The target is a 4Fe-4S ferredoxin-type domain-containing protein, possibly a single domain of it, and the binder is a nanobody (VHH). Every binding outcome below, like every structure, comes from computation and has not been measured.

Target sequence: MRVDGTFIGVQVDDAAAQDGAIAAKLTEVCPVDIFADAGGTVQVVEGNVDECVLCRLCMDATPAGTVTILKLYDDEATLA

Starting nanobody: QVQLQESGGGLVQAGGSLRLSCAASGQTFSIFAMGWFRQAPGKEREFVALIMMRRGTTYYADSVQGRFTISRDNAETTVYLQMNSLKPEDTAVYYCAAFLEHGYYYYYDENYWGQGTQVTVSS

Folding the sequences together gives this model.
């Protein structure tokens, strides 16, 4: 799944988005509540996407490839 | 460029209090959020508290909600973390961070981190 704000794009692997452990972890770690747990699935809260502070916590707390953060203002460069 | 200077860490007994300070200097007009993160030995860095500089909105990790308060000086780009009712589990290196506005300063969209200040809570 992918949800874009004006500045930031958030991408979550489709299979991982159905994993209740992933949904719970992402909800826990994001400082600005970009993620919510929608009945055991990942919801990306579109209104909060541009509040991303590029802290990497969501990427660091999940398996590689689970979450991708895109800087839309920088030609969709991925947050490394 | 932004430089962050942290102070206020130390050793305190459980139930005690500490106040951390973080002063930002340099090109601070593009900072849209500042906050505190912590890392204990052998653990991942975790979020503690964040303040949005324009609106003053604050965010806290569940583990510190009600015990820690983030605030800022209105006249300067300085943030504080008041830590009350400290527990041994709060022992960590605490890092100040400053986060720049997206897309306004391409050269300055990197996050800035302090060197860290040790907080040790003894039982």
């Amino acid at each position: 799944m992918r949800v874009d704000g004006t500045f930031i794009g958030v991408q979550v692997d489709d299979a991982a988005a159905q994993d209740g452990a992933i949904a719970a972890k992402l909800t826990e770690v994001c400082p600005v509540d970009i993620f919510a747990d929608a009945g055991g699935t990942v919801q990306v809260v579109e209104g909060n996407v541009d509040e991303c502070v590029l802290c990497r916590l969501c990427m660091d707390a999940t398996p590689a490839g689970t979450v991708t953060i895109l800087k839309l203002y920088d030609d969709e460069a991925t947050l490394a | 460029q932004v430089q962050l200077q942290e102070s206020g860490g130390g050793l305190v007994q459980a139930g005690g209090s500490l106040r951390l300070s973080c002063a930002a200097s340099g090109q601070t007009f593009s900072i849209f959020a500042m906050g505190w993160f912590r890392q204990a030995p052998g653990k991942e860095r975790e979020f503690v508290a964040l303040i949005m500089m324009r609106r003053g909105t604050t965010y806290y990790a569940d583990s510190v909600q009600g015990r820690f308060t983030i605030s800022r000086d209105n006249a300067e780009t300085t943030v504080y973390l008041q830590m009350n009712s400290l527990k041994p589990e709060d022992t960590a290196v605490y890092y100040c961070a400053a986060f720049l506005e997206h897309g306004y300063y391409y050269y300055y969209d990197e996050n800035y981190w302090g060197q860290g200040t040790q907080v040790t809570v003894s039982s």

Residues are numbered sequentially along each chain, not by an antibody numbering scheme.

The site centres on the target stretch from D50 to L57, where acidic D50 and E51 lead into a loop of C52, V53, L54 and C55. Around it lie P31 and V32 in another loop, along with F7, I8, K71 and Y73. In the starting design, which is the first lead, the nanobody meets this largely nonpolar surface with CDR1, CDR2, CDR3 and the framework residues F37 and F47.

## Mutant 1: Y59H

Binder Y59, in CDR2, packs against target P31 and V32. Given Y59H, predicted binding stays about level, and the lead is unchanged.

H59 keeps that packing and adds a hydrogen bond to the P31 backbone, while binder F32 picks up contact with target E51. Either flat ring seems able to cover this patch, and the added contacts bring no clear gain.

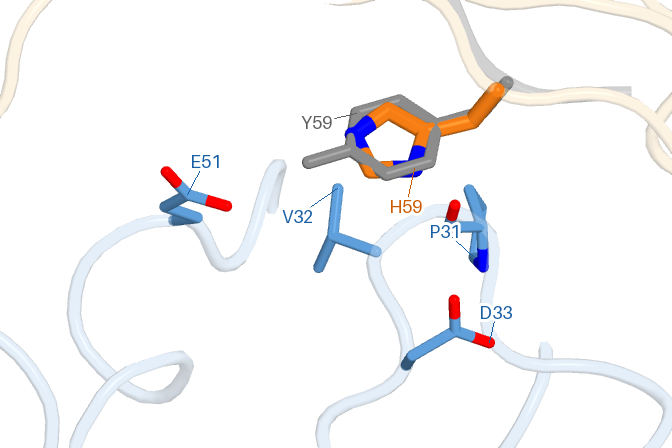
Y59H beside target P31, V32, D33 and E51, with the old side chain in gray, the new one in orange and target residues in blue. In every panel, a dashed line is a polar contact in that particular model; the description keeps to bonds found in a majority of the models.

## Mutant 2: L50N

Binder L50, in CDR2, only grazes target P31, V32 and V53. L50N is classed as strongly affinity-reducing in the prediction and is set aside.

The mutant has no reliable docked arrangement. Asparagine probably puts a polar amide into nonpolar surroundings, or removes support for neighbouring binder side chains.

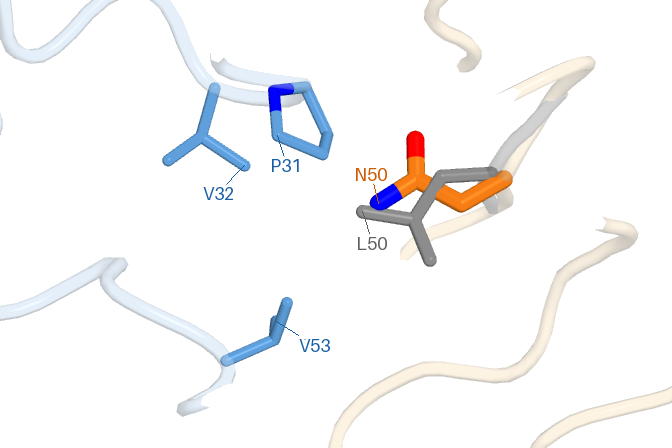
L50N laid onto the earlier design's pose, near target P31, V32 and V53.

## Mutant 3: F32R

Binder F32, in CDR1, rests on target V53. In silico, F32R should raise affinity, and this mutant becomes the current lead.

R32 trades the V53 packing for hydrogen bonds to the backbone of target E51 and C52. Arginine is long and ends in a positively charged group rich in hydrogen-bond donors, which likely suits backbone carbonyls in an acidic stretch.

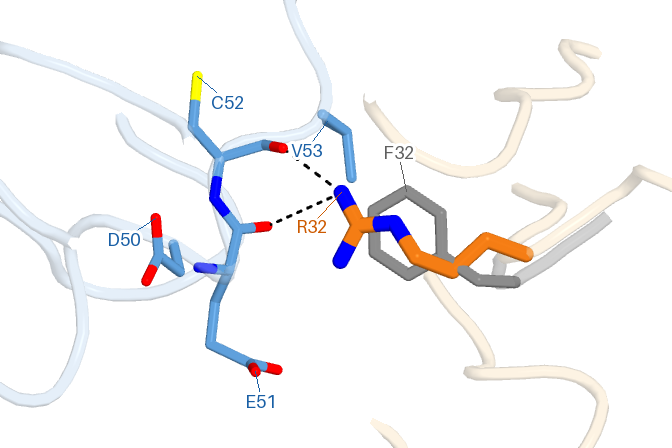
F32R with target D50, E51, C52 and V53.

## Mutant 4: R54E

Binder R54, in CDR2, has no persistent contact with the target. With R54E, the modelled grip is greatly loosened, so R54 stays.

No credible complex emerges, and direct contacts do not explain why. The target is acidic overall, so reversing this charge may cost longer-range attraction, or it may disturb CDR2 itself.

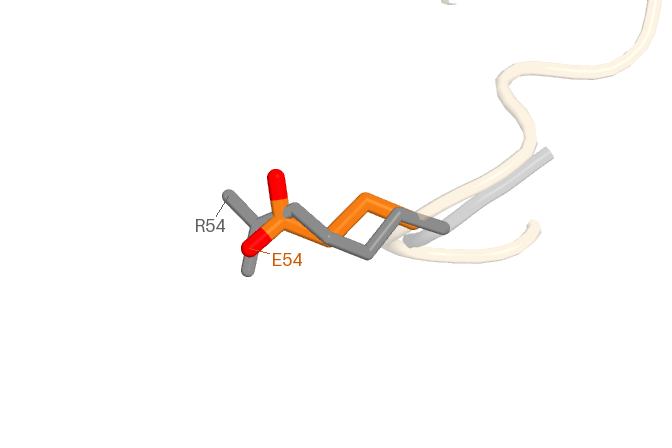
R54E, with no target residue close enough to be drawn.

## Mutant 5: Y105H

Binder Y105, in CDR3, packs against target Y73. The Y105H change is predicted to be roughly neutral for binding and is not carried forward.

H105 makes no lasting contact, while binder Y59 gains a hydrogen bond to target E51. Either the tyrosine packing contributes little or the new bond makes up for it.

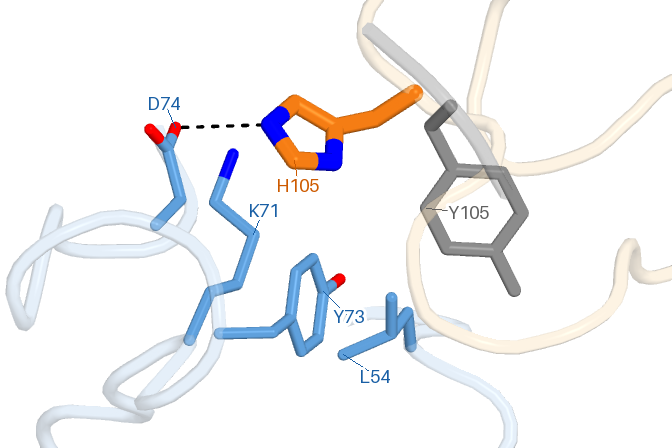
Y105H near target L54, K71, Y73 and D74.

## Mutant 6: R55Y

Binder R55, in CDR2, forms a salt bridge with target E51. On a computed pass, R55Y seems to hurt binding badly, and the lead keeps R55.

The mutant finds no dependable pose. Tyrosine is large but uncharged, so loss of the ion pair with E51 is the likeliest cause.

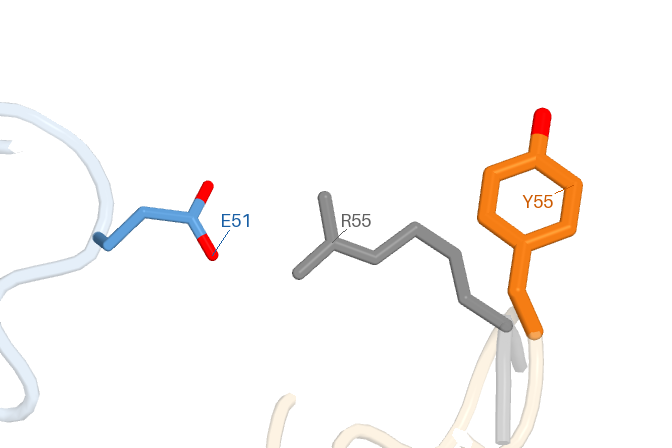
R55Y laid onto the earlier design's pose, beside target E51.

## Mutant 7: E110Q

Binder E110, in CDR3, packs on target L54 and forms a salt bridge with K71. Given E110Q, predicted binding drops sharply, and the mutation is discarded.

Q110 holds neither contact. Glutamine is almost the same shape as glutamate, which suggests that in this lead the attraction to K71 is what keeps the side chain in place.

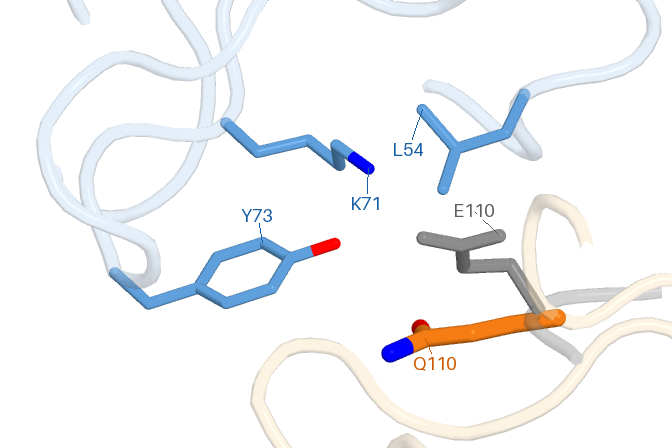
E110Q with target L54, K71 and Y73.

## Mutant 8: A33L/Y106R

Binder A33, in CDR1, lightly brushes target V53, and Y106, in CDR3, hydrogen-bonds to the backbone of target Y73. The prediction classes A33L/Y106R as strongly affinity-reducing, and neither mutation is kept.

The nanobody docks differently, with L33 on target P31 and R106 bonded to the backbone of E51 and C52, where R32 binds in the current lead. Extra bulk at 33 or a competing arginine at 106 could drive the shift, but the two effects cannot be separated.

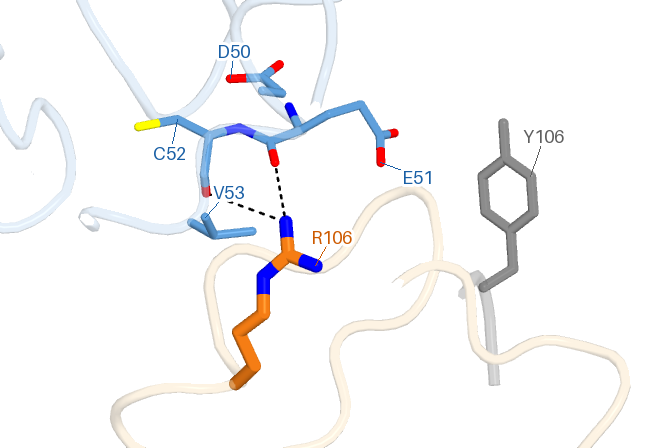
Y106R with the old binder laid onto the new pose, near target D50, E51, C52 and V53.

## Mutant 9: F99T

Binder F99, in CDR3, packs against target V53 and C55. In silico, F99T should lower affinity a great deal, so F99 remains.

No convincing pose is found. Threonine is short and partly polar, and probably cannot cover the nonpolar surface that the phenyl ring buries.

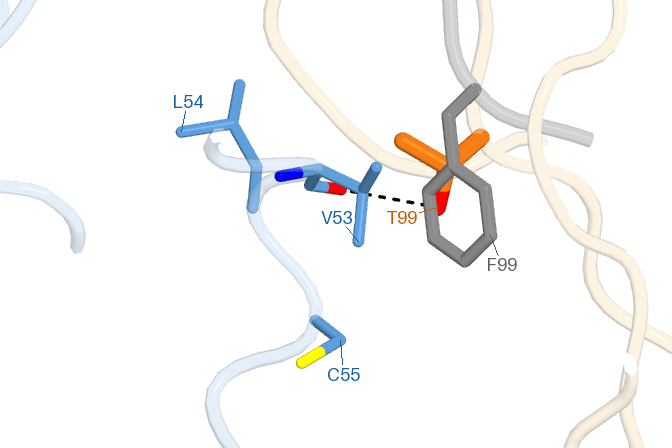
F99T with target V53, L54 and C55.

## Mutant 10: H102D

Binder H102, in CDR3, packs on target F7, I8, L54 and Y73 and hydrogen-bonds to the backbone of D50 and C52. With H102D, the modelled grip is greatly tightened, and this mutant becomes the current lead.

D102 itself has no stable contact with the target. Elsewhere, binder R32 adds a hydrogen bond to the D50 backbone, M52 packs on target E51, and Y59 hydrogen-bonds to E51. Binder F37 loses target C55, and E110 loses both L54 and its salt bridge with K71.

The gain therefore looks indirect. Moving histidine out of the site may let CDR3 rearrange and the other loops settle around D50 and E51. A residue with many contacts is not necessarily the best occupant of its position.

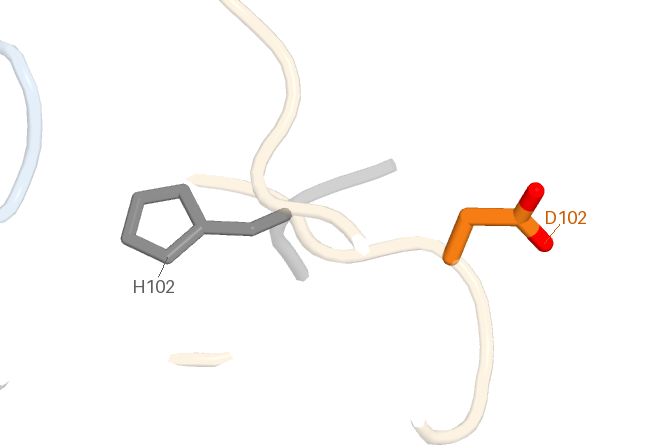
H102D with the old binder laid onto the new pose, and no target residue close enough to be drawn.

## Mutant 11: E101Y/Y105G

In CDR3, binder E101 has no regular target contact, and Y105 now only skims target F7 and Y73. The E101Y/Y105G change is predicted to help binding, and both mutations enter the current lead.

Neither new residue holds a contact with the target. Binder Y106 gains packing on target F7, while Y107 gives up L54. Glycine may free the loop to reposition its tyrosines, and removing a glutamate may help near an acidic target, but neither mutation can be credited alone.

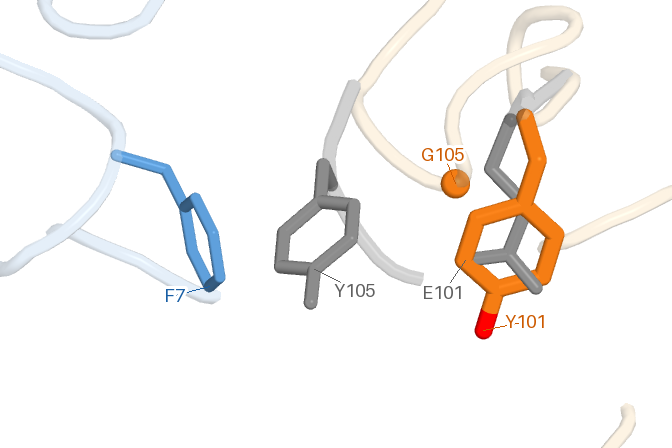
Y105G and E101Y, with target F7.

## Mutant 12: A33Y/Y106I

Binder A33 still just reaches target V53, while Y106 now packs on target F7 and Y73. A computed look at A33Y/Y106I suggests that it hurts binding severely, and the lead stands.

The mutant lacks a trustworthy pose. Tyrosine may crowd position 33, and isoleucine may fit the target's aromatic rings poorly. As in mutant 8, position 33 grows while 106 loses its ring, so the cause remains ambiguous.

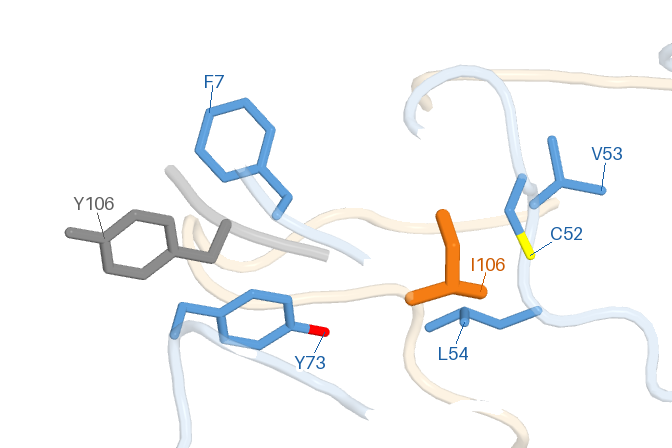
Y106I laid onto the earlier design's pose, near target F7, C52, V53, L54 and Y73.

## Mutant 13: F99R

Binder F99 continues to cover target V53 and C55. Given F99R, predicted binding falls steeply, and the mutation is rejected.

No reliable complex forms. Arginine has the size that threonine lacks, but would bring a charge onto a nonpolar patch. Together, the two substitutions suggest that this position needs a side chain that is both large and hydrophobic.

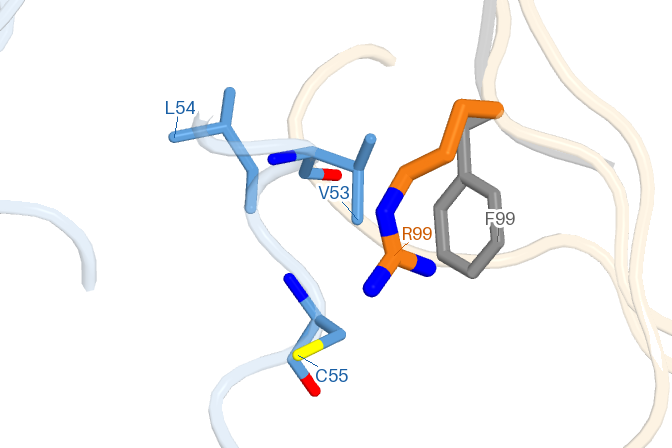
F99R laid onto the earlier design's pose, with target V53, L54 and C55.

## Mutant 14: D109F/N111I

In CDR3, binder D109 forms a salt bridge with target K71, packs on L79 and hydrogen-bonds to R56 through its own backbone. Binder N111 hydrogen-bonds to the backbone of target L54. D109F/N111I is classed as strongly affinity-reducing by prediction and is not adopted.

The docking becomes uncertain. Nonpolar side chains can supply neither the ion pair nor the side-chain hydrogen bond, which plausibly explains the loss, though the share of each mutation is unknown.

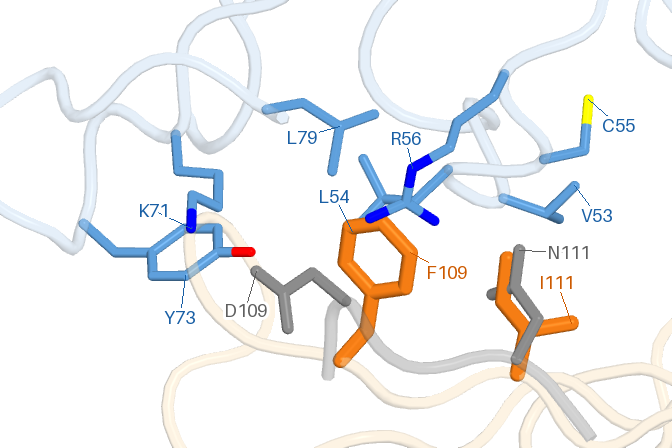
D109F and N111I laid onto the earlier design's pose, with target V53, L54, C55, R56, K71, Y73 and L79.

## Mutant 15: R32N

Binder R32 hydrogen-bonds to the backbone of target D50, E51 and C52. In silico, R32N should lower affinity substantially, so the lead keeps R32.

N32 makes only glancing contact with target V53. Asparagine can donate hydrogen bonds, but it is neutral and probably too short to reach the same backbone.

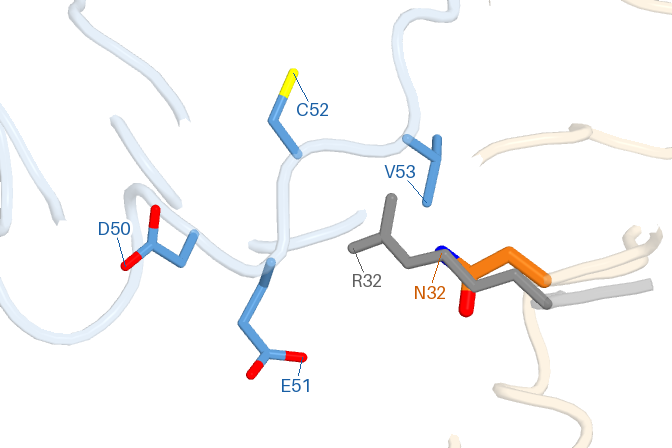
R32N with target D50, E51, C52 and V53.

## Mutant 16: R32Y/Y101E

Binder R32 engages the target backbone from D50 to C52, while Y101 has no sustained target contact. With R32Y/Y101E, which restores the original glutamate at 101, the modelled grip is much loosened, and neither mutation is retained.

Y32 packs on target V53, as the starting phenylalanine does, and E101 stays out of contact. Binder Y106 loses target F7, Y107 exchanges F7 and Y73 for L54, and D109 gains packing on K71. Losing the arginine fits the other results at 32, but E101 may contribute too.

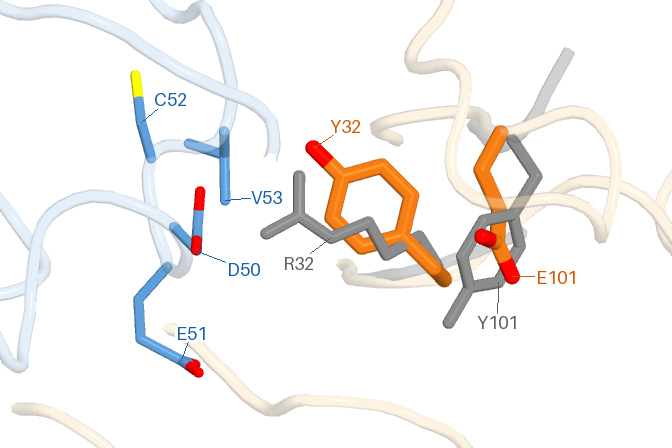
R32Y and Y101E, with target D50, E51, C52 and V53.

## Mutant 17: R32Q

Binder R32 again starts out bonded to the backbone of target D50, E51 and C52. The R32Q change is predicted to hurt binding heavily, and the lead is unchanged.

No well-defined pose results. Glutamine is longer than asparagine yet does not replace arginine either, so the position seems to need arginine's reach, its charge or both.

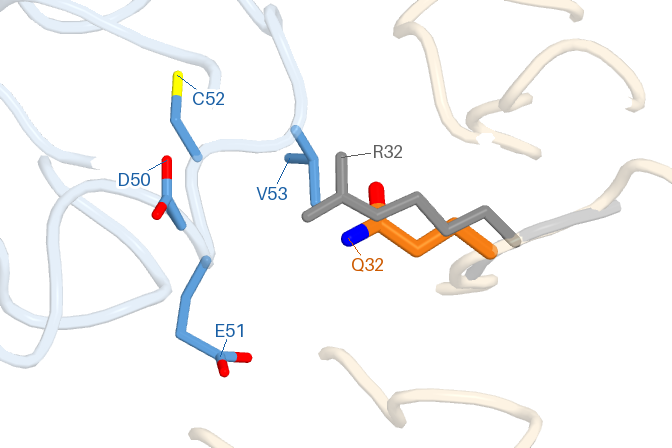
R32Q with target D50, E51, C52 and V53.

## The resulting design

The best design overall is mutant 11, which carries F32R/E101Y/H102D/Y105G. Its predicted binding is far better than that of the starting nanobody, and its interface is modelled with confidence.

Final sequence: QVQLQESGGGLVQAGGSLRLSCAASGQTFSIRAMGWFRQAPGKEREFVALIMMRRGTTYYADSVQGRFTISRDNAETTVYLQMNSLKPEDTAVYYCAAFLYDGYGYYYDENYWGQGTQVTVSS

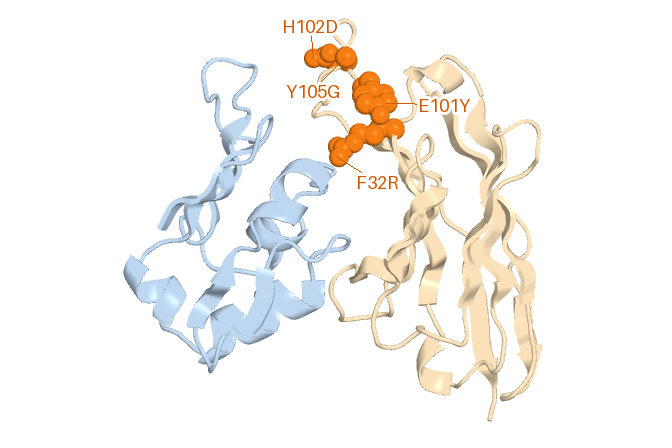
The whole final complex, with the target in pale blue, the binder in pale orange and the side chains that differ from the start as orange spheres.

## What this target wants

At the target's acidic stretch, the predictions favor positive, long-reaching donors: binder R32 for the backbone of D50, E51 and C52, and R55 for the charge of E51. Binder M52 and Y59 also contact E51.

On the nonpolar patches they favor aromatic rings. Binder F99 covers target V53 and C55, F47 and Y59 lie on P31, and F37 meets L57. Y106 and Y107 pack on target F7 and Y73, with Y107 also reaching I8 and D50, much of the surface that H102 occupies earlier. Of these rings, only F99 and Y59 are varied alone, and histidine is tolerated at 59.

Toward the end of CDR3, the predictions favor polar partners, with binder D109 paired to target K71 and N111 bonded to the L54 backbone. E110 matters in an earlier lead, but its salt bridge is absent from the final one. Away from direct contact, they favor D102 and the Y101/G105 pair, probably through the shape of the loop.

The changes to avoid, by these predictions, are neutral replacements for binder R32 or R55, small or charged residues at 99, and nonpolar residues at 109 and 111 together. The same goes for enlarging A33 while removing the ring of Y106. L50N and R54E also fare poorly, so a position with little or no target contact is not automatically free to change.